Biochemist: The target is a protein from green plants annotated as a predicted replication factor.

Target sequence: MAKPCEIHGSMHGLYQVRQKLYELLLNCIPPEIILKRLLYELLKKLDAELKHEVCHWAAYYEHRMRLGQKAIFHLEAFVAKFMSIYKGFLIAAFG

Starting binder sequence: MSKEEKAEKLLERETKKIAISIFAALLASLSPDAKEIIEKAEKALETDDEDALDKMSDKLIEAEKKVMKKKKKKSQ

The predicted pose of the binder on its target:
């Protein structure tokens, strides 16, 4: 709690993402469908430069979900990877 | 309404809200001063209006780009 002011928004946002992902899973929506729809929603908002890399990682995590268990793990990993890619793009574009 | 239609609506709305949460978290990490638009994003998460949710994502993305442009000017 000593750092909520500096990263409060980041911590809050990731918590909300996890809660919403769990809600979808608890409503018996297949994890691959969740990933596909989330990818669609994100791709609609992206510059063309990012689409190839984001799609690459979406396919990677979809494959891992089919091989393993704990779909929430892979869905959260995709979200984290997306945020890293997008933030890196912003830094490169303006750095 | 069929089970499939209910599940599809839930999926559509919740994934749009996840996108808002992602872009709002990114904006907050870039600019703590963006309180007004982050508060609007949090209010949008309370609605099921899909058009409003889409528009909120667009606003967050534009705000992120604006913040990054400002930082570049200051860093001269």
């Amino acid at each position: 709690m000593a750092k909520p002011c500096e990263i409060h928004g980041s911590m809050h946002g990731l918590y909300q993402v996890r809660q919403k992902l769990y809600e979808l899973l608890l409503n018996c929506i297949p994890p691959e469908i969740i990933l596909k729809r989330l990818l669609y929603e994100l791709l609609k908002k992206l510059d063309a430069e990012l689409k190839h890399e984001v799609c690459h990682w979406a396919a990677y995590y979809e494959h891992r979900m089919r091989l393993g268990q704990k779909a929430i793990f892979h869905l959260e990993a995709f979200v984290a990877k997306f945020m890293s890619i997008y933030k890196g793009f912003l830094i490169a574009a303006f750095g | 309404m069929s089970k499939e239609e209910k599940a599809e609506k839930l999926l559509e709305r919740e994934t749009k809200k996840i996108a808002i949460s992602i872009f709002a978290a990114l904006l907050a990490s870039l600019s703590p001063d963006a309180k007004e638009i982050i508060e609007k994003a949090e209010k949008a998460l309370e609605t099921d209006d899909e058009d409003a949710l889409d528009k909120m994502s667009d606003k967050l993305i534009e705000a992120e780009k604006k913040v990054m442009k400002k930082k570049k000017k200051k860093s001269q």

Structural biologist: All structures and binding outcomes here are computed, not measured.

Biochemist: What do the binder substitutions L26->V and M68->A do?

Structural biologist: L26 touches target M83 and Y86; M68 touches target L90, I91 and F94. Predicted binding hardly changes, so the starting design remains the incumbent. V26 keeps both partners and A68 loses I91, suggesting that the extra bulk is dispensable.

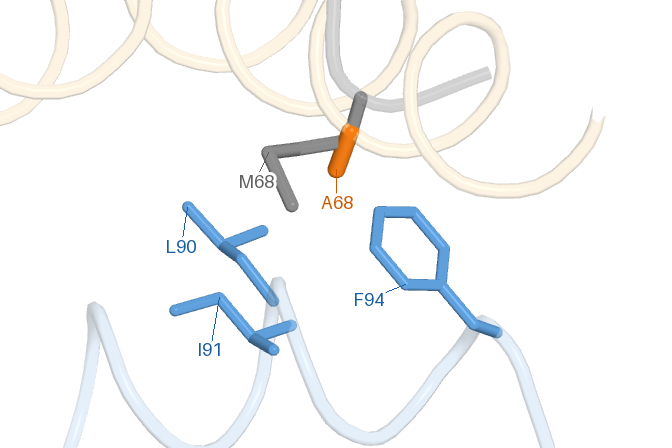
Binder M68->A beside target L90, I91 and F94, with the old side chain gray, the new orange and target residues blue. Here and below, any dashes link polar atoms that lie close in one sampled model; the text counts only contacts that most of the models share.

Biochemist: And E14->T with I61->V?

Structural biologist: E14, in helix 1, touches target L24 near the negative E23; I61, in helix 3, meets target K45. This variant is predicted to improve binding and becomes the incumbent. T14 rests against target K20 and L24, while V61 only grazes K45 and Y86. Relief of charge repulsion is plausible, though neither substitution is tested alone.

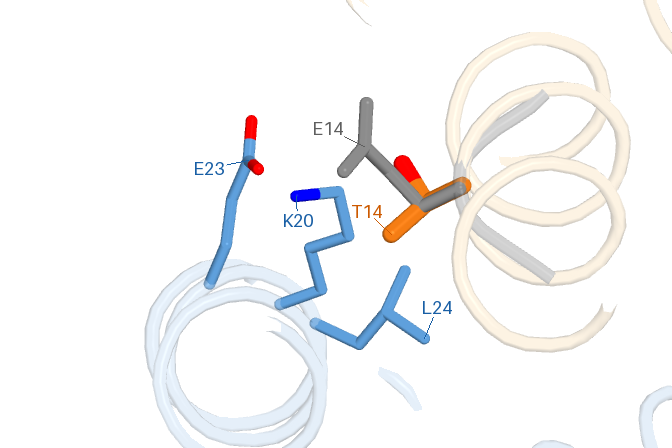
Binder E14->T with target K20, E23 and L24.

Biochemist: What about K40->E with M68->A?

Structural biologist: K40, in helix 2, has no lasting target contact; M68 covers the target's hydrophobic patch around I91. Predicted binding stays level, so neither is kept. E40 also lacks a partner, and A68 retains only target F94.

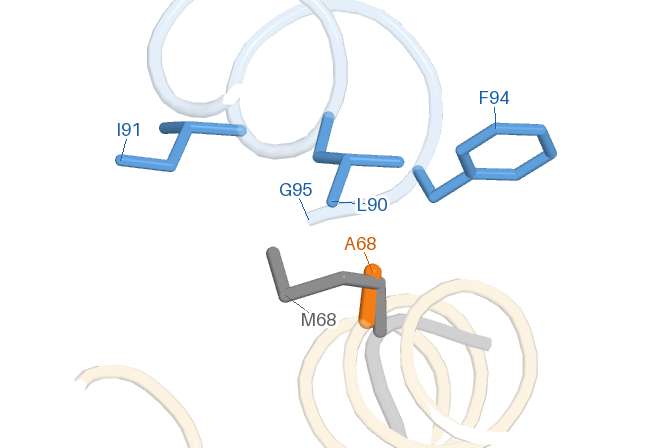
Binder M68->A with target L90, I91, F94 and G95.

Biochemist: L30->I and E42->T?

Structural biologist: L30 leans on target K87, and E42 grazes target S10. Binding is predicted to be similar, and the incumbent stays. I30 brushes target K87 and L90, while T42 makes no stable contact, so the original contacts seem peripheral.

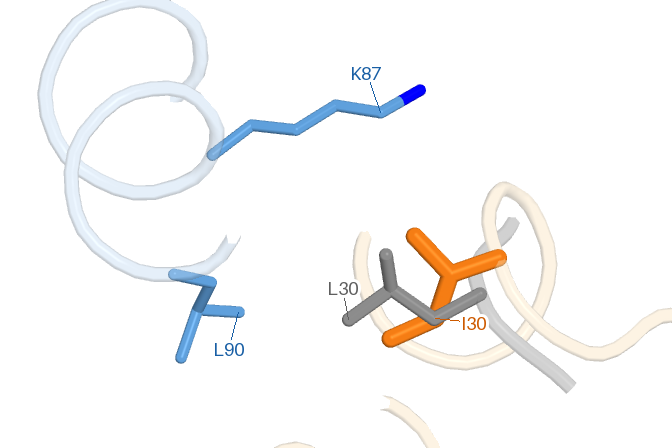
Binder L30->I with target K87 and L90.

Biochemist: How do K17->E, I18->Y and I22->F fare?

Structural biologist: K17 touches target K20; I18 sits among target V17, K20, L21 and L38; I22 meets target L42, V79, F82 and M83. The variant is predicted to impair binding greatly and is dropped. E17 gains a salt bridge to target K20, Y18 trades K20 for V79, and F22 keeps its partners, but binder F23 loses target F82. The aromatic rings probably crowd a surface that suits isoleucine.

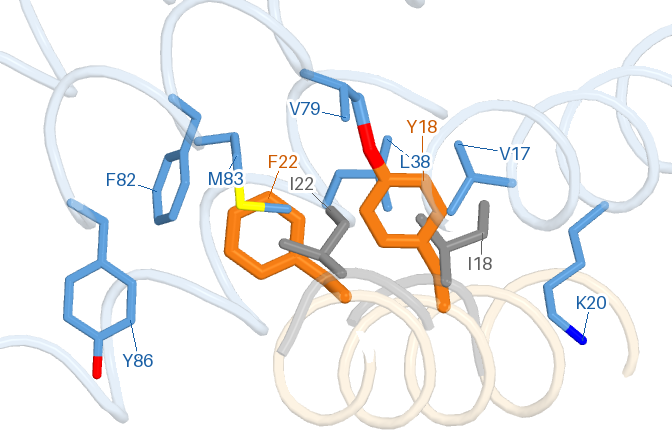
Binder I18->Y and I22->F with target V17, L38, V79, F82 and M83.

Biochemist: What of L10->R with K16->W?

Structural biologist: L10 touches target L24 and N27. K16 forms a salt bridge with target E41, near the positive R37 and K44. The pair is predicted to impair binding and is discarded. R10 pairs with target E23 and hydrogen-bonds to N27 but leaves L24; W16 hydrogen-bonds to target E41. These gains may not repay the lost hydrophobic contact and original salt bridge.

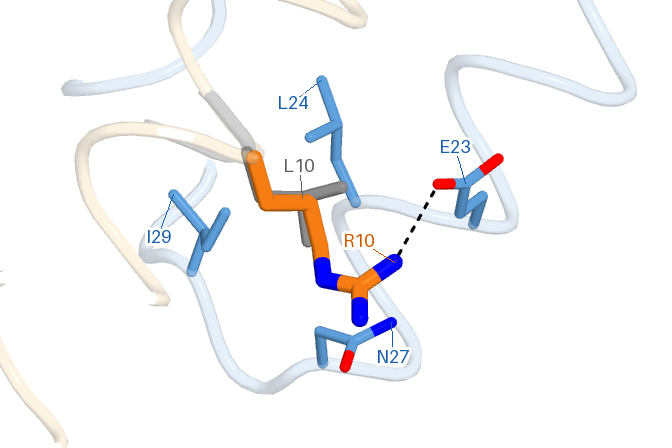
Binder L10->R with target E23, L24, N27 and I29.

Biochemist: And L11->Y with E42->F?

Structural biologist: L11 nestles among target L24, I29, I34 and R37; E42 skims target S10. This is predicted to impair binding, so the incumbent stands. Y11 reaches target I33 but loses L24 and I34, while F42 gains target H12, G13 and Q16. Tyrosine may fit leucine's hydrophobic niche poorly, though F42 could contribute.

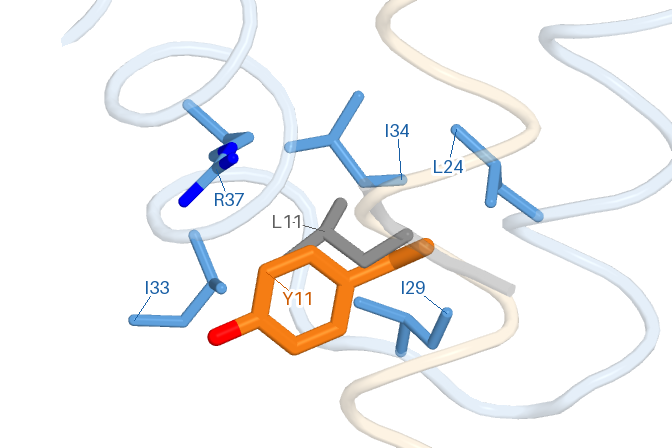
Binder L11->Y with target L24, I29, I33, I34 and R37.

Biochemist: What happens with A7->L, S21->I and E64->N?

Structural biologist: A7 grazes target I29; S21 only skims target G13, Q16, V17 and K20; E64 hydrogen-bonds to target Y86. Together they are predicted to improve binding, giving a new incumbent. L7 meets target N27, I21 settles against the residues serine skimmed, and N64 contacts target L90. Filling space with a nonpolar side chain at 21 may help, but the credit cannot be separated.

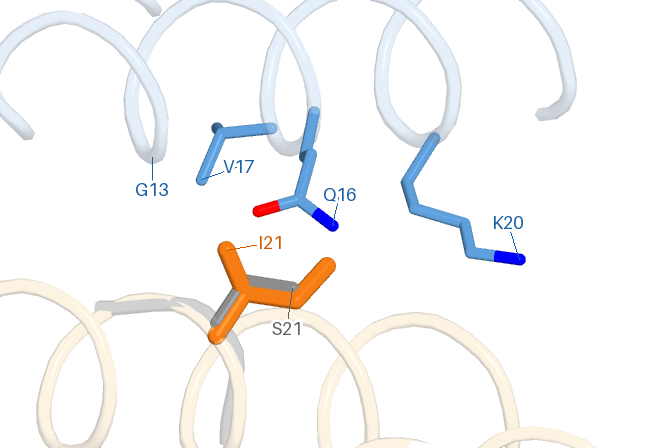
Binder S21->I with target G13, Q16, V17 and K20.

Biochemist: A25->T and K71->L?

Structural biologist: A25 lightly contacts target G9, G13 and M83; K71 has no steady partner. Predicted binding is much the same, and neither is kept. T25 sits more firmly against target G13 and M83, to no evident benefit, while L71 stays unengaged.

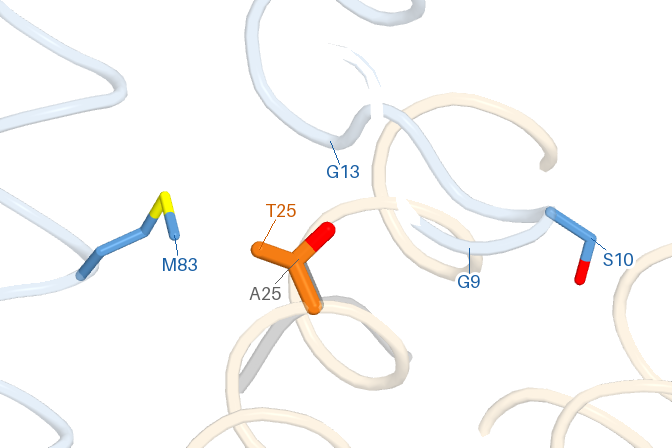
Binder A25->T with target G9, S10, G13 and M83.

Biochemist: How about A24->K with M68->A?

Structural biologist: A24 makes no lasting contact; M68 still covers target L90, I91 and F94. The variant is predicted to bind comparably and is set aside. The binder shifts, with K24 grazing target Q16 and A68 meeting target D47. Contacts gained and lost elsewhere may balance.

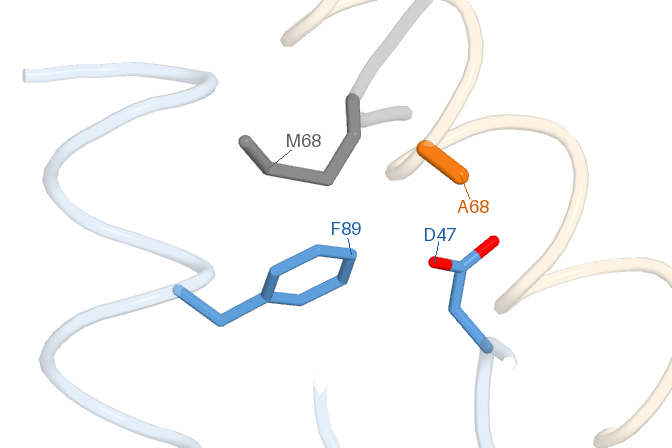
Binder M68->A with target D47 and F89, the old binder superimposed on the new pose.

Biochemist: And A24->K and M68->A together with E62->A?

Structural biologist: E62, like A24, lacks a steady partner, while M68 lies on its hydrophobic patch. Again predicted binding holds level, and the incumbent remains. K24 hydrogen-bonds to target Q16, A62 stays unengaged, and A68 keeps only target F94. A hydrogen bond competing with water may add little.

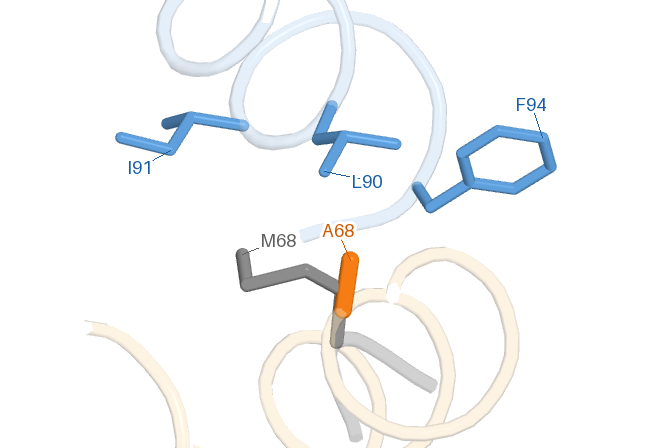
Binder M68->A with target L90, I91 and F94.

Biochemist: What about T14->Y, S57->A and M68->A?

Structural biologist: T14 touches target K20 and L24, S57 target K45, and M68 its usual patch. No real change in binding is predicted, so none carries forward. Y14 adds a hydrogen bond to target E23, A57 only brushes K45, and A68 loses I91. Position 14 apparently has room for a ring.

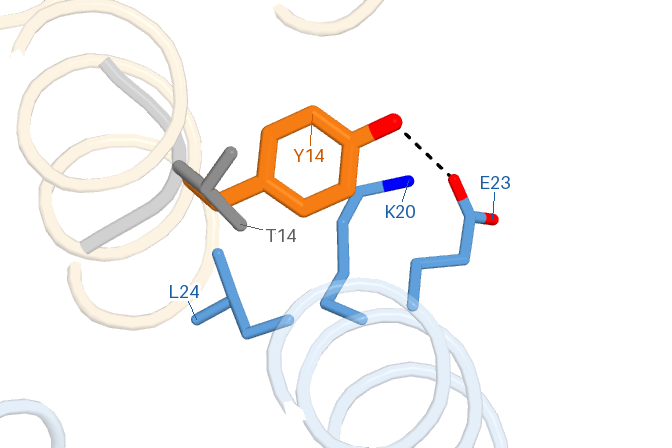
Binder T14->Y with target K20, E23 and L24.

Biochemist: E12->W, S57->Q and K72->W?

Structural biologist: E12 forms a salt bridge with target R37; S57 and K72 touch target K45 and F94, respectively. The combination is predicted to impair binding and is dropped. W12 touches R37 without pairing charges, Q57 hydrogen-bonds to target E41's backbone, and W72 adds target G95. Binder F23 loses target K45, so added bulk may disturb the fit, but the cause is unclear.

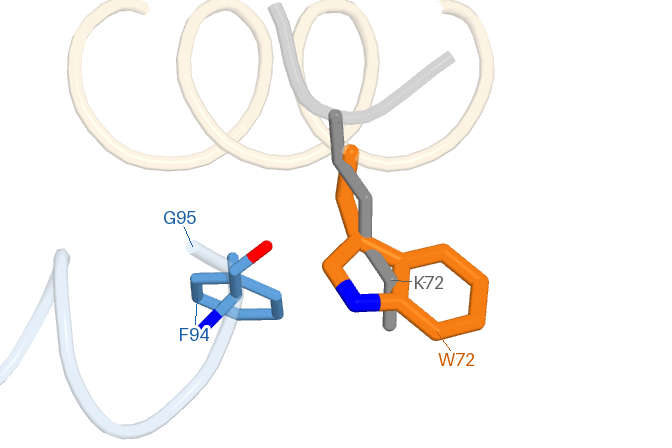
Binder K72->W with target F94 and G95.

Biochemist: And L7->F, I18->P and I21->W?

Structural biologist: L7 meets target N27, while both isoleucines lie against target V17, K20 and their neighbors. This variant is predicted to impair binding severely and is rejected. F7 loses steady contact, P18 retains only target K20, and W21 loses target G13. Binder L10 and L11 also leave target L24. Proline probably distorts helix 1, and tryptophan may be too large.

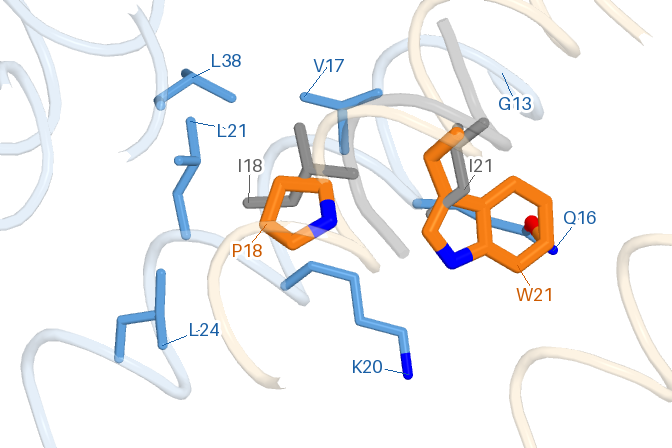
Binder I21->W and I18->P with target G13, Q16, V17, K20, L21 and L38.

Biochemist: What do E12->F and D54->A do?

Structural biologist: E12 pairs with target R37; D54 pairs with target K44 and K45, near the negative E41. Predicted binding is essentially unchanged, so the incumbent stays. F12 still touches R37, and A54 keeps a backbone hydrogen bond to K45. These salt bridges seem dispensable, perhaps partly because repulsion from E41 also disappears.

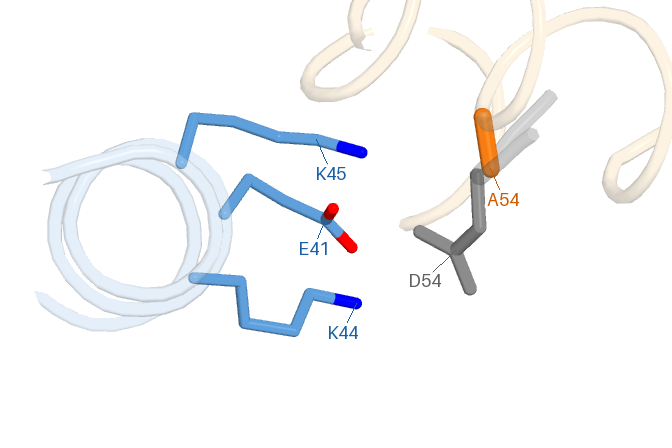
Binder D54->A with target E41, K44 and K45.

Biochemist: T14->L with A25->S?

Structural biologist: T14 contacts target K20 and L24; A25 skims target G9, G13 and M83. The pair is predicted to make little difference to binding and is not kept. L14 adds target E23, while S25 remains in light contact. Threonine, tyrosine and leucine all seem acceptable at 14, consistent with charge mattering more than shape.

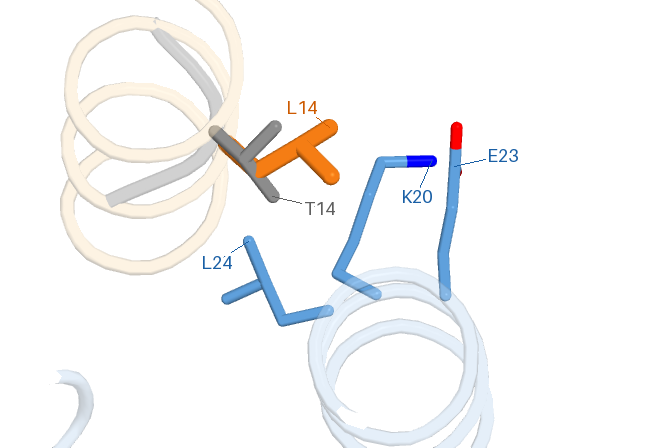
Binder T14->L with target K20, E23 and L24.

Biochemist: And S29->D with K69->R?

Structural biologist: S29 grazes target K87, and K69 rests on target F94. Binding is predicted to stay about the same, leaving the incumbent in place. D29 contacts target G9 and hydrogen-bonds to S10, while R69 keeps F94. The new bonds may merely repay the cost of stripping water from aspartate.

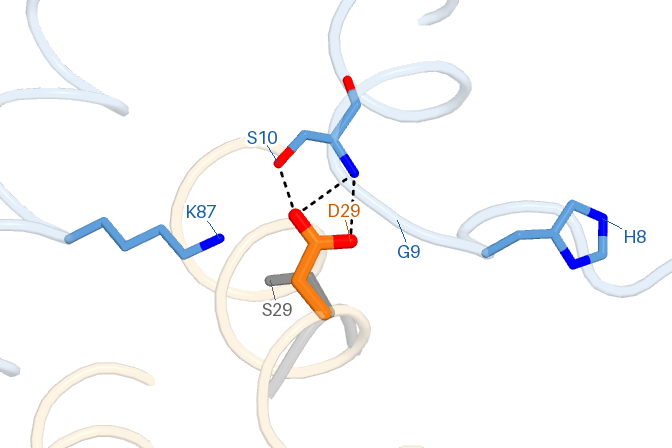
Binder S29->D with target H8, G9, S10 and K87.

Biochemist: Which design comes out best?

Structural biologist: The incumbent carrying A7->L, E14->T, S21->I, I61->V and E64->N. These are predicted to improve binding greatly over the start, with a confidently modelled interface.

Final binder sequence: MSKEEKLEKLLERTTKKIAIIIFAALLASLSPDAKEIIEKAEKALETDDEDALDKMSDKLVEANKKVMKKKKKKSQ

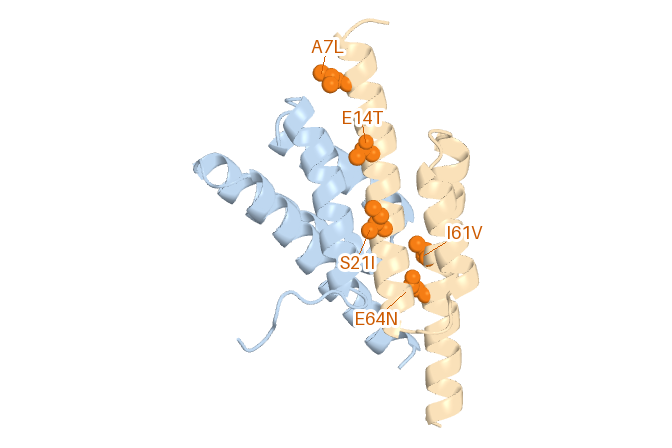
The final complex, with the target pale blue, the binder pale orange and side chains differing from the start as orange spheres.

Biochemist: So what does this target want from a binder?

Structural biologist: The predictions favor medium-sized aliphatic side chains along binder helix 1: L10 and L11 around target L24, I18 and I21 around target V17, and I22 against target L42, V79 and F82. They also favor an uncharged residue at 14, near target E23, and keeping K16 opposite target E41. Binder F23 contacts target F82 and Y86 but is never varied.

Helix 3 appears more forgiving, tolerating alanine at 54, 57 and 68, and extra peripheral hydrogen bonds bring no clear predicted gain. The predictions argue against proline at 18 and against aromatic replacements at 11, 16, 18, 21 and 22. Because the substitutions all come in groups, each of these preferences remains an inference.